# Side-chain edits at a nanobody interface with a Streptomyces LysR regulator

The target is a LysR family transcriptional regulator from Streptomyces, possibly a single domain of it. The site combines a short helical segment with neighbouring strands and loops. The binder is a 124-residue nanobody, numbered sequentially rather than by an antibody scheme. All structures here are computer models, and all effects on binding are predicted from them, not measured.

Target sequence: MRDGRADVSVVRLPVDQEGLEVRPLFQEPRVVMVPAEHRLAGRSSVTVTDLAGEHLLQDPDAVPEWRDVAVELRGRRRPDVPVVHQVEEKRELVAAKAGVCVLPLSTATVYTRPDVVALPVEGIGPNEVALAWTASRRSPSSTASRRPRQRL

Starting nanobody: QVQLQESGGGLVQAGGSLRLSCAASEHSSSINVVGWFRQAPGKEREFVAAIVLNINLTYYADSVKGRFTISRDNAKRTQYLQMSSLKPEDTAVYYCAAGSLYSIFSPFGGPDYWGQGTQVTVSS

The predicted pose of the binder on its target:
């Protein structure tokens, strides 16, 4: 039954679970990457409130806890800068003091550099990874209708 | 095979201090995080503290923040748990643990390596 398997995706939670079965695989903390000379760099951890005045170098919807407190999103005051999706580009921009980013702990341990430091963040959810697939056989047409959305 | 050996447990009065040690028998490239868990009688094993080896980030359970400090001597492959301001609620078997980021911080598995445990008893 090689061609009878459900279409299975690896996703980052949360996802819209309508019509999906979701099986958790693993989770890990997320951290904030800041320049080594940043005012927060000497702390053992930071809160979401500590980050409220910082520029986030990623989609705010990937960090809704920060989005909810972010000063730069109120009144649309931040520079009109495109959202950065690539980890390597985020790290370069952090080193250049253009902003901060939130990454999985595993990513931070791989991409180290002396001019950027990682800090634990209190008040944000973990990076949670799961399998997702179409669950319902009572709606045969739904087997190809959706892929889960991801946020990071 | 990596083996973890704890030491330093014992009986202490409330308000007192203890230092736990845990040595690994050898290096392993699969070990990225080392830490401590504990299990009180009748309770599930719970996370206490961890340190991420290559970036020296530390994590603590809320119940021990400000009272416990994890540290690491990489040359000796030894982690320490300095416990201060001990409470009767800290009474448990303390387990040294080691593994990958996914094993230590994920509820869907657990650390790759465990010690045999050391008893800490805090009397009132």
């Amino acid at each position: 039954m090689r061609d009878g398997r459900a279409d299975v995706s690896v996703v980052r939670l949360p996802v819209d679970q309508e019509g999906l079965e979701v099986r958790p695989l693993f989770q890990e903390p997320r951290v904030v990457m800041v320049p080594a000379e940043h005012r927060l760099a000497g702390r053992s951890s930071v809160t979401v409130t500590d980050l409220a005045g910082e520029h986030l170098l990623q989609d705010p919807d990937a960090v809704p806890e920060w989005r909810d407190v972010a000063v730069e999103l109120r009144g649309r005051r931040r520079p009109d800068v495109p959202v950065v999706h690539q980890v390597e580009e985020k790290r370069e921009l952090v080193a250049a003091k253009a902003g901060v980013c939130v990454l999985p702990l595993s990513t931070a341990t791989v991409y180290t550099r002396p001019d950027v430091v990682a800090l634990p963040v209190e008040g944000i959810g973990p990076n949670e990874v799961a399998l997702a697939w179409t669950a319902s056989r009572r709606s045969p047409s739904s087997t190809a209708s959706r892929r889960p959305r991801q946020r990071l | 095979q990596v083996q973890l050996q704890e030491s330093g447990g014992g009986l202490v009065q409330a308000g007192g201090s203890l230092r736990l040690s845990c040595a690994a028998s050898e290096h392993s490239s699969s070990i990225n995080v080392v830490g401590w868990f504990r299990q009180a009688p009748g309770k599930e094993r719970e996370f206490v503290a961890a340190i991420v080896l290559n970036i020296n980030l530390t994590y603590y359970a809320d119940s021990v923040k400000g009272r416990f400090t994890i540290s690491r001597d990489n040359a000796k492959r030894t982690q320490y748990l300095q416990m201060s301001s001990l409470k009767p609620e800290d009474t448990a078997v303390y387990y040294c643990a080691a593994g990958s980021l996914y094993s230590i911080f994920s509820p869907f598995g657990g650390p790759d390596y465990w010690g045999q445990g050391t008893q800490v008893t805090v009397s009132s």

At the start, the nanobody's CDR2 loop lies against target Leu105, Thr109, Pro29, Ala118 and Pro120. CDR3 shares the helix bearing Leu105 and Thr109, and also follows the target from Pro24 to Gln27. Each variant is compared with the parent sequence, meaning the best design up to that point. All edits are in the binder.

## 1. p.Tyr59Leu + p.Phe108Tyr

This variant scores below the parent sequence, and no reliable binding pose emerges. In the parent, Tyr59 of CDR2 rests on target Pro29, Leu105 and Pro120, while Phe108 of CDR3 covers target Pro24, Leu25 and Phe26. Leucine removes one aromatic ring and tyrosine adds a hydroxyl to the other; either could disturb the packing.

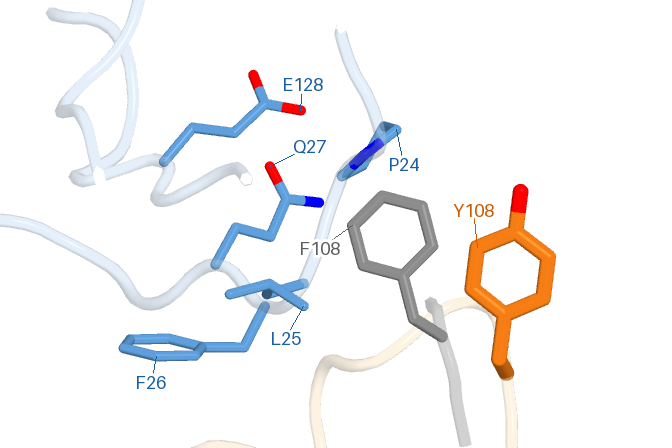
The p.Phe108Tyr edit laid onto the parent's pose near target Pro24, Leu25 and Phe26, with the old side chain gray, the new one orange and target residues blue. Each close-up shows one of several predicted models, with close polar atoms joined by dashes; the text counts only contacts that most of the models share.

## 2. p.Tyr102Val

The edit is predicted to be tolerated, with no gain, so the parent stays. Tyr102 of CDR3 touches target Phe26 and both contacts and hydrogen-bonds to target Ser106. Valine keeps only the Phe26 contact, suggesting that the hydrogen bond is dispensable.

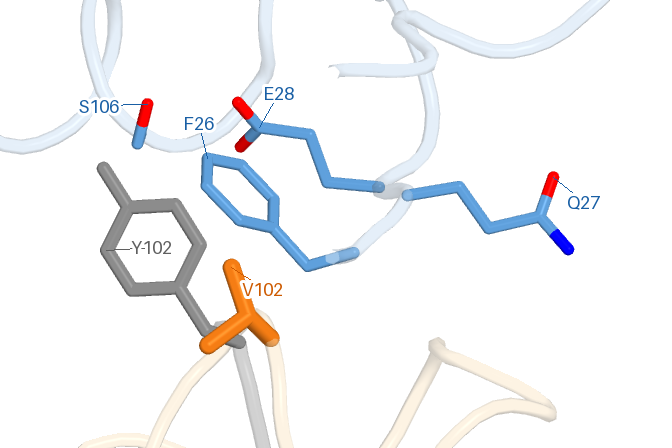
The p.Tyr102Val edit beside target Phe26 and Ser106.

## 3. p.Ser106Thr

Threonine scores above serine, and the variant becomes the parent sequence. Both residues at this CDR3 position lie against target Phe26 and hydrogen-bond to the backbone of target Gln27. The unchanged contacts do not explain the gain, although the added methyl group may improve the fit or steady the loop.

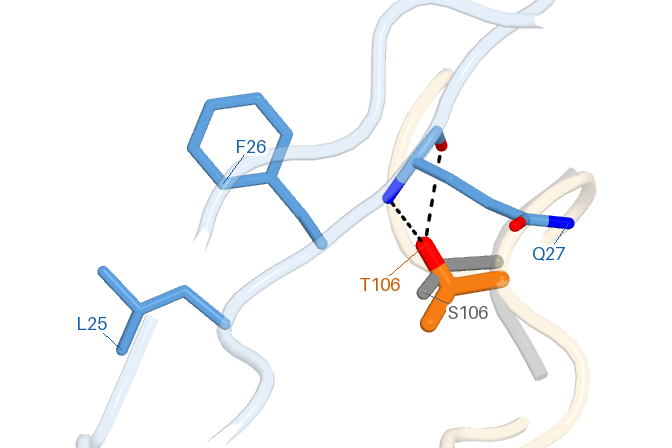
The p.Ser106Thr edit beside target Phe26 and Gln27.

## 4. p.Tyr59Phe

This edit is predicted to be advantageous and is carried forward. The ring keeps its contacts with target Pro29, Leu105 and Pro120 and now also reaches Val31. All four are nonpolar, so the patch probably suits a ring without a hydroxyl, which is costly to bury unpaired.

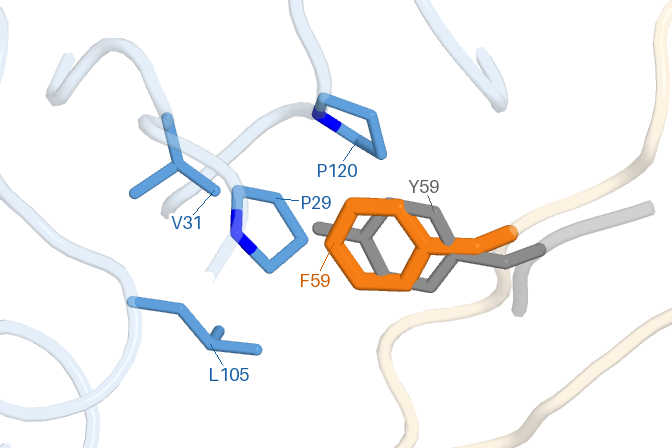
The p.Tyr59Phe edit among target Pro29, Val31, Leu105 and Pro120.

## 5. p.Tyr102Asn

Asparagine scores below the parent's tyrosine and is not kept. It retains target Phe26 but loses target Ser106. Valine gives up the same partner without penalty, so that loss is an insufficient explanation. A short polar amide may simply be a poorer neighbour for the Phe26 ring.

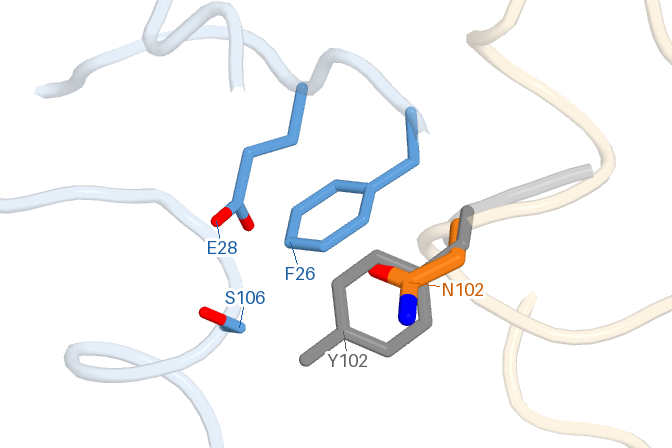
The p.Tyr102Asn edit near target Phe26, Glu28 and Ser106.

## 6. p.Asn54Trp

The substitution is predicted to be severely damaging, and the variant has no dependable pose. In the parent, Asn54 of CDR2 hydrogen-bonds to the backbone of target Thr109. Tryptophan cannot reproduce that geometry, and its large double ring may not fit so close to the helix.

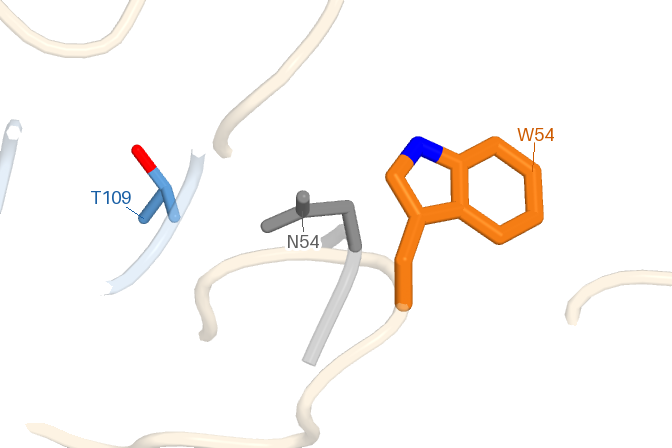
The p.Asn54Trp edit next to target Thr109.

## 7. p.Leu101Tyr + p.Gly109Leu

Together these CDR3 edits score above the parent sequence, and both are adopted. Tyr101 preserves leucine's packing on target Leu105, Ser106 and Thr109 and adds a hydrogen bond to Thr109. Binder Leu109 grazes target Leu25 and Phe26, where glycine had no stable contact.

Elsewhere, binder Leu57 gains target Leu119, the backbone of binder Phe105 hydrogen-bonds to target Gln27, and binder Phe108 loses target Phe26. The gain cannot be assigned to either edit alone.

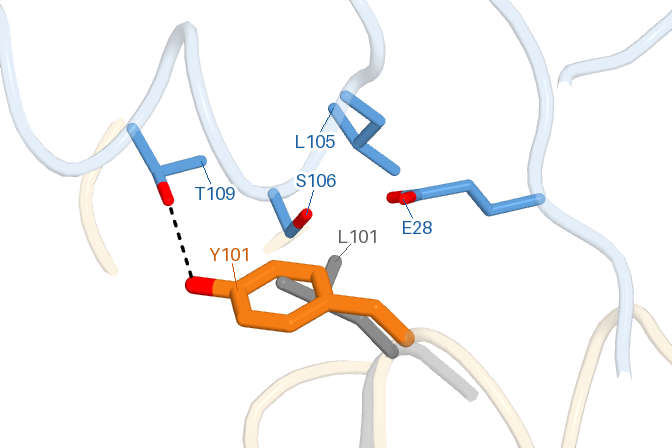
The p.Leu101Tyr edit against target Leu105, Ser106 and Thr109.

## 8. p.Leu57Tyr + p.Tyr101Met + p.Phe105Leu + p.Leu109Ser

The combination scores far below the parent and yields no credible pose. It enlarges binder Leu57, which sits on target Ala118, Leu119 and Pro120, and removes the hydroxyl that Tyr101 offers to target Thr109. It also takes the ring of binder Phe105 off target Pro29 and Leu105, and puts a small polar residue near target Phe26. Any of these could contribute.

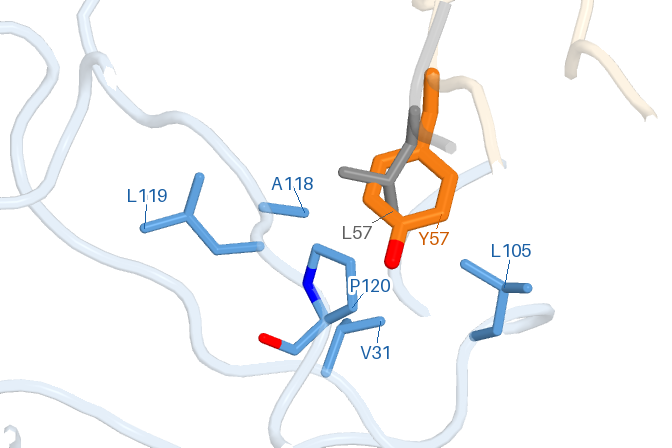
The p.Leu57Tyr edit near target Ala118, Leu119 and Pro120.

## 9. p.Asn54Ser + p.Thr58Phe + p.Phe108His + p.Gly110Arg

This set is predicted to be advantageous, and all four edits enter the parent sequence. In CDR2, Asn54 no longer has a persistent contact, and serine only brushes target Thr109. Phe58 lightly touches target Ser44 as well as Pro120, which threonine already grazed. In CDR3, His108 gives up phenylalanine's packing on target Pro24 and Leu25, and Arg110, like glycine, has no stable partner.

Binder Tyr102 exchanges target Ser106 for Gln27, and binder Leu57 loses target Leu119. These contacts do not account for the improvement, which may reflect loop shape.

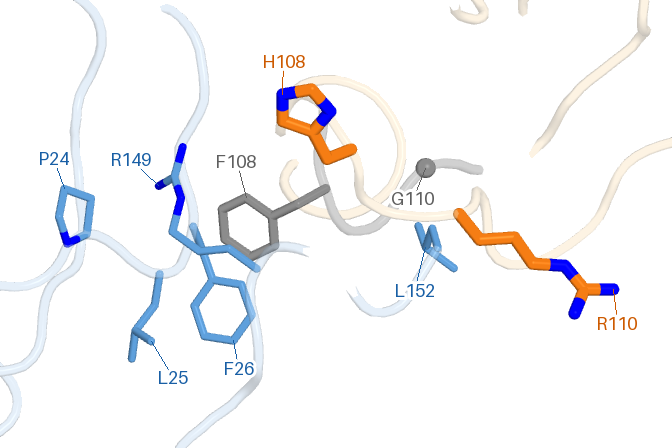
The p.Phe108His and p.Gly110Arg edits with target Pro24, Leu25, Phe26, Arg149 and Leu152.

## 10. p.Phe58Leu + p.Phe59Ile + p.Tyr102Arg + p.Pro107Ile

Heavy damage is predicted, and the complex cannot be modelled with confidence. Binder Phe58 is peripheral, but Phe59 covers target Pro29, Leu105 and Pro120. Binder Tyr102 spans target Phe26 to Glu28, and Pro107 rests on target Gln27. Losing three aromatic rings and a proline at once could disrupt both packing and loop conformation.

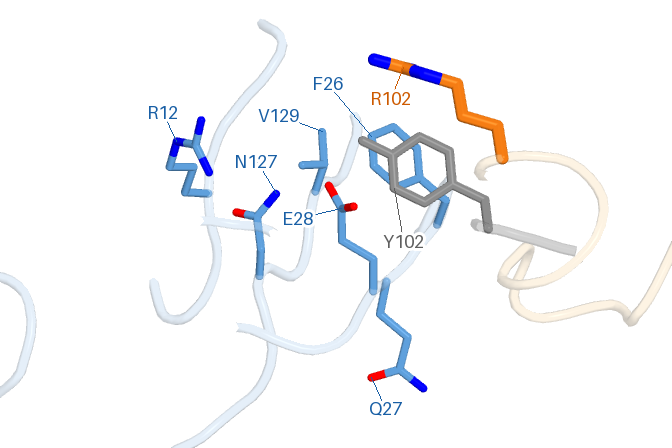
The p.Tyr102Arg edit near target Phe26, Gln27 and Glu28.

## 11. p.Leu109Phe

Phenylalanine scores far below leucine here. Binder Leu109 now packs against target Phe26, whereas the new ring makes no lasting contact with the target. Both side chains are hydrophobic, so the likely problem is shape: the larger, rigid ring may not fit where leucine does.

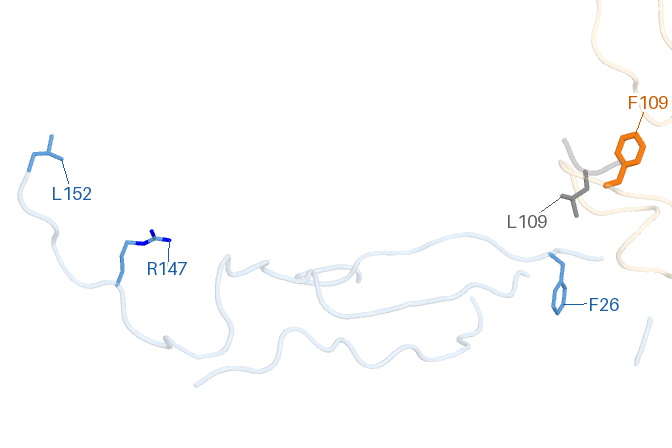
The p.Leu109Phe edit with target Phe26, Arg147 and Leu152.

## 12. p.Ser54Ile + p.Tyr101Ile

The pair scores about level with the parent, which is retained. Ile54 packs on target Thr109, where serine made only glancing contact. Ile101 keeps target Leu105 and Ser106 and gains Glu28, but loses both the packing and the hydrogen bond at Thr109. The effects may offset each other, or both may be small.

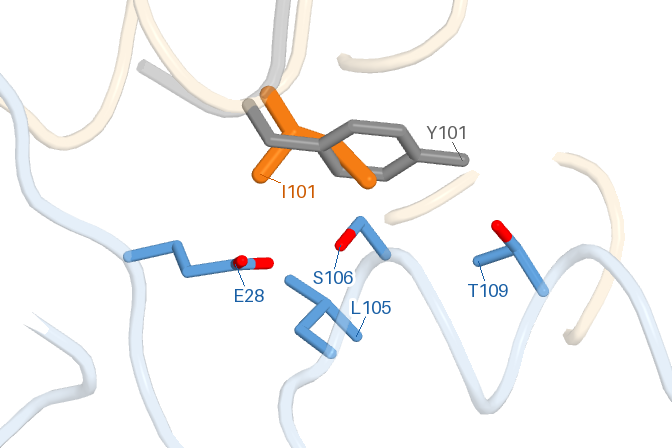
The p.Tyr101Ile edit near target Glu28, Leu105, Ser106 and Thr109.

## 13. p.Ser29Pro

This CDR1 edit is predicted to be neutral and is not adopted. Neither residue engages the target consistently, which fits an interface built mainly from the other two loops.

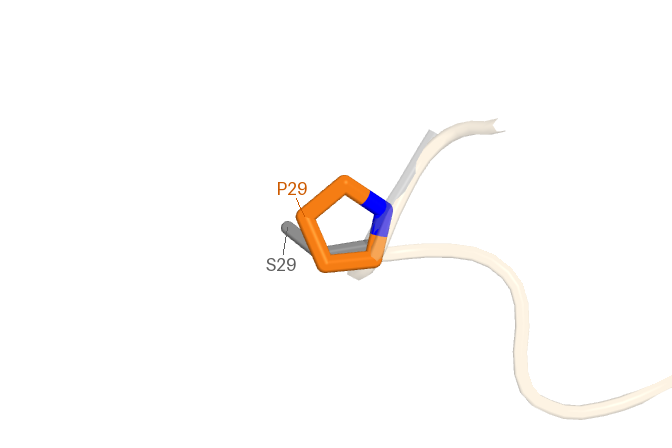
The p.Ser29Pro edit, with no target residue close enough to be drawn.

## 14. p.Tyr102Gln

Glutamine is predicted to be tolerated, leaving the parent unchanged. Tyrosine lies across target Phe26, Gln27 and Glu28; glutamine keeps Phe26 and hydrogen-bonds to Glu28. Being one carbon longer than asparagine, it may reach a polar partner while still shielding the target's ring.

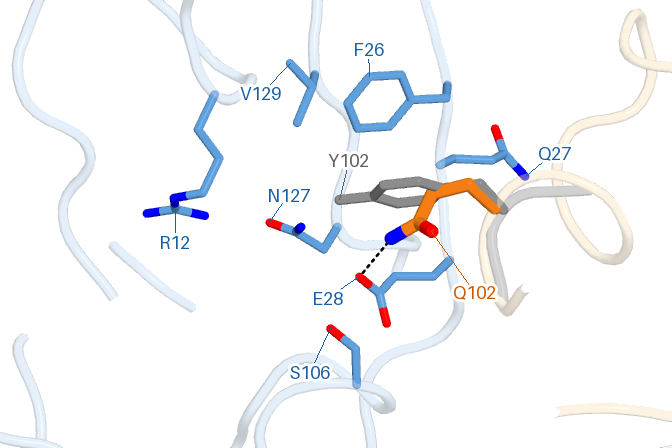
The p.Tyr102Gln edit beside target Phe26, Gln27 and Glu28.

## 15. p.Ile55Leu + p.Leu57Tyr + p.Thr106Val + p.Leu109Pro

The variant falls far below the parent sequence in score, with no trustworthy pose. The CDR2 edits reshape the side chains resting on target Thr109, Ala118 and Pro120. In CDR3, valine lacks the hydroxyl of Thr106, the residue bonded to the target's Gln27 backbone, and proline replaces the leucine on target Phe26. As in variant 8, p.Leu57Tyr accompanies a large drop, but so does an edit at binder position 109.

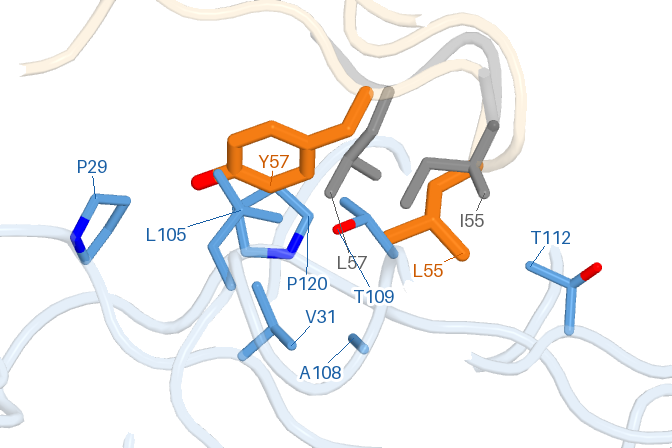
The p.Leu57Tyr and p.Ile55Leu edits near target Leu105, Thr109 and Pro120.

## 16. p.Phe59Tyr + p.Thr106Ser + p.His108Phe + p.Leu109Asn

These edits are jointly predicted to be damaging and are discarded. Binder Tyr59 keeps target Pro29 and Pro120 but loses Leu105. Binder Ser106 retains the Phe26 contact and Gln27 backbone bond, and adds packing on Gln27. Binder Phe108 picks up target Pro24 and Phe26, while Asn109 only skims target Leu25 and Phe26.

Target Gln27 also loses its contact with binder Tyr102 and its bond to the binder's Phe105 backbone. The decline is consistent with undoing two individually favorable edits, at positions 59 and 106.

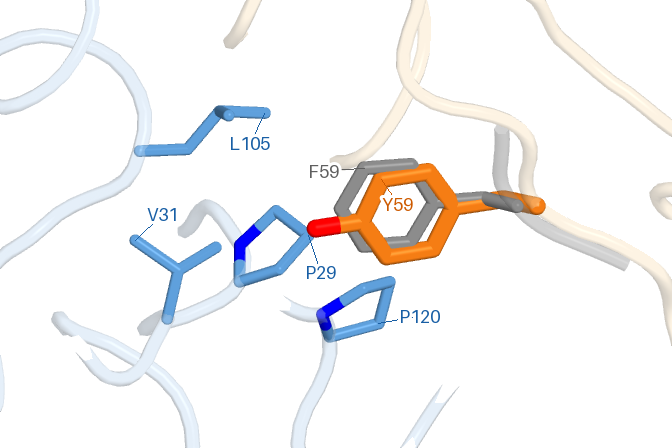
The p.Phe59Tyr edit among target Pro29, Val31, Leu105 and Pro120.

## 17. p.Arg110Val

Valine scores much the same as arginine, and the parent stands. Neither holds a contact with the target, so the positive charge at this CDR3 position appears unnecessary.

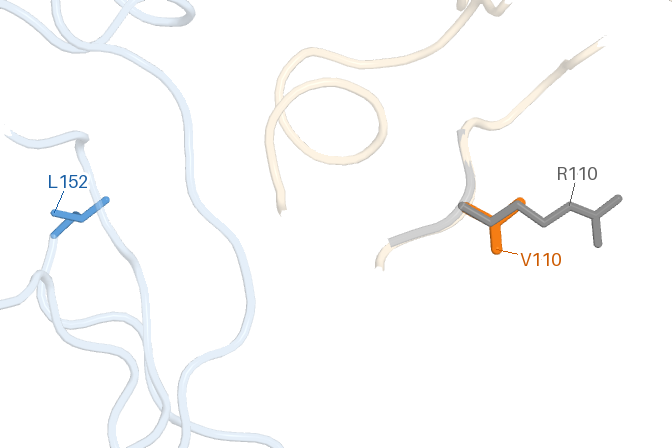
The p.Arg110Val edit near target Leu152.

## 18. p.Pro107Ser

This single edit is predicted to be severely damaging, and no well-defined pose remains. Binder Pro107 packs on target Gln27, next to the hydrogen-bonding Thr106. Serine offers less nonpolar surface and more backbone freedom, so the loop may lose the shape that aligns it with the target strand.

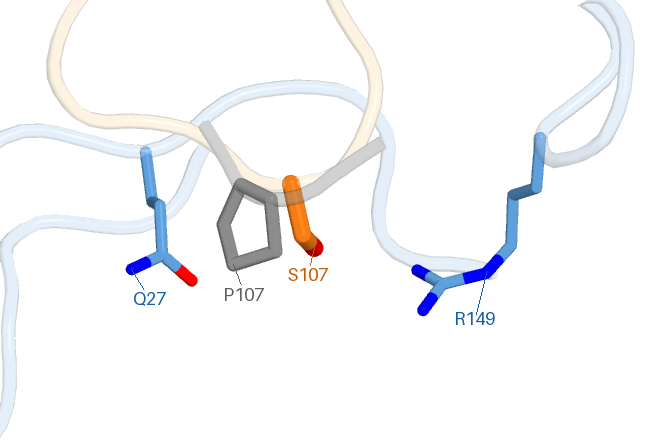
The p.Pro107Ser edit laid onto the parent's pose, with target Gln27 and Arg149.

## The best design and the target's preferences

Variant 9 is the best overall, scoring far above the starting nanobody with a confidently modelled interface. It carries p.Asn54Ser + p.Thr58Phe + p.Tyr59Phe + p.Leu101Tyr + p.Ser106Thr + p.Phe108His + p.Gly109Leu + p.Gly110Arg.

Final nanobody: QVQLQESGGGLVQAGGSLRLSCAASEHSSSINVVGWFRQAPGKEREFVAAIVLSINLFFYADSVKGRFTISRDNAKRTQYLQMSSLKPEDTAVYYCAAGSYYSIFTPHLRPDYWGQGTQVTVSS

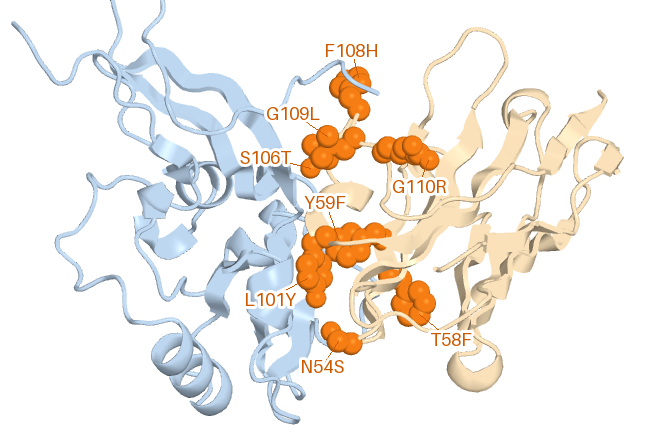
The whole final complex, with the target pale blue, the binder pale orange and side chains that differ from the start as orange spheres.

The predictions favor nonpolar cover for target Pro29, Leu105 and Pro120. Phenylalanine at binder position 59 does this better than tyrosine, supported by binder Val52, Leu57 and Phe105. On the helix, binder Ile55 and Tyr101 meet target Thr109, although Ile101 is tolerated when paired with Ile54. At the edge, framework Lys65 forms a salt bridge with target Glu122, which also lies near the like-charged binder Asp62; neither binder residue is varied.

Along target Phe26 and Gln27, the models favor threonine at binder position 106 for packing and a backbone hydrogen bond, proline at 107, and leucine over phenylalanine at 109. Binder position 102 accepts tyrosine, valine or glutamine, while 29 and 110 appear permissive. The clearest edits to avoid are p.Asn54Trp, p.Leu109Phe and p.Pro107Ser, each predicted to be severely damaging alone, followed by the less costly p.Tyr102Asn.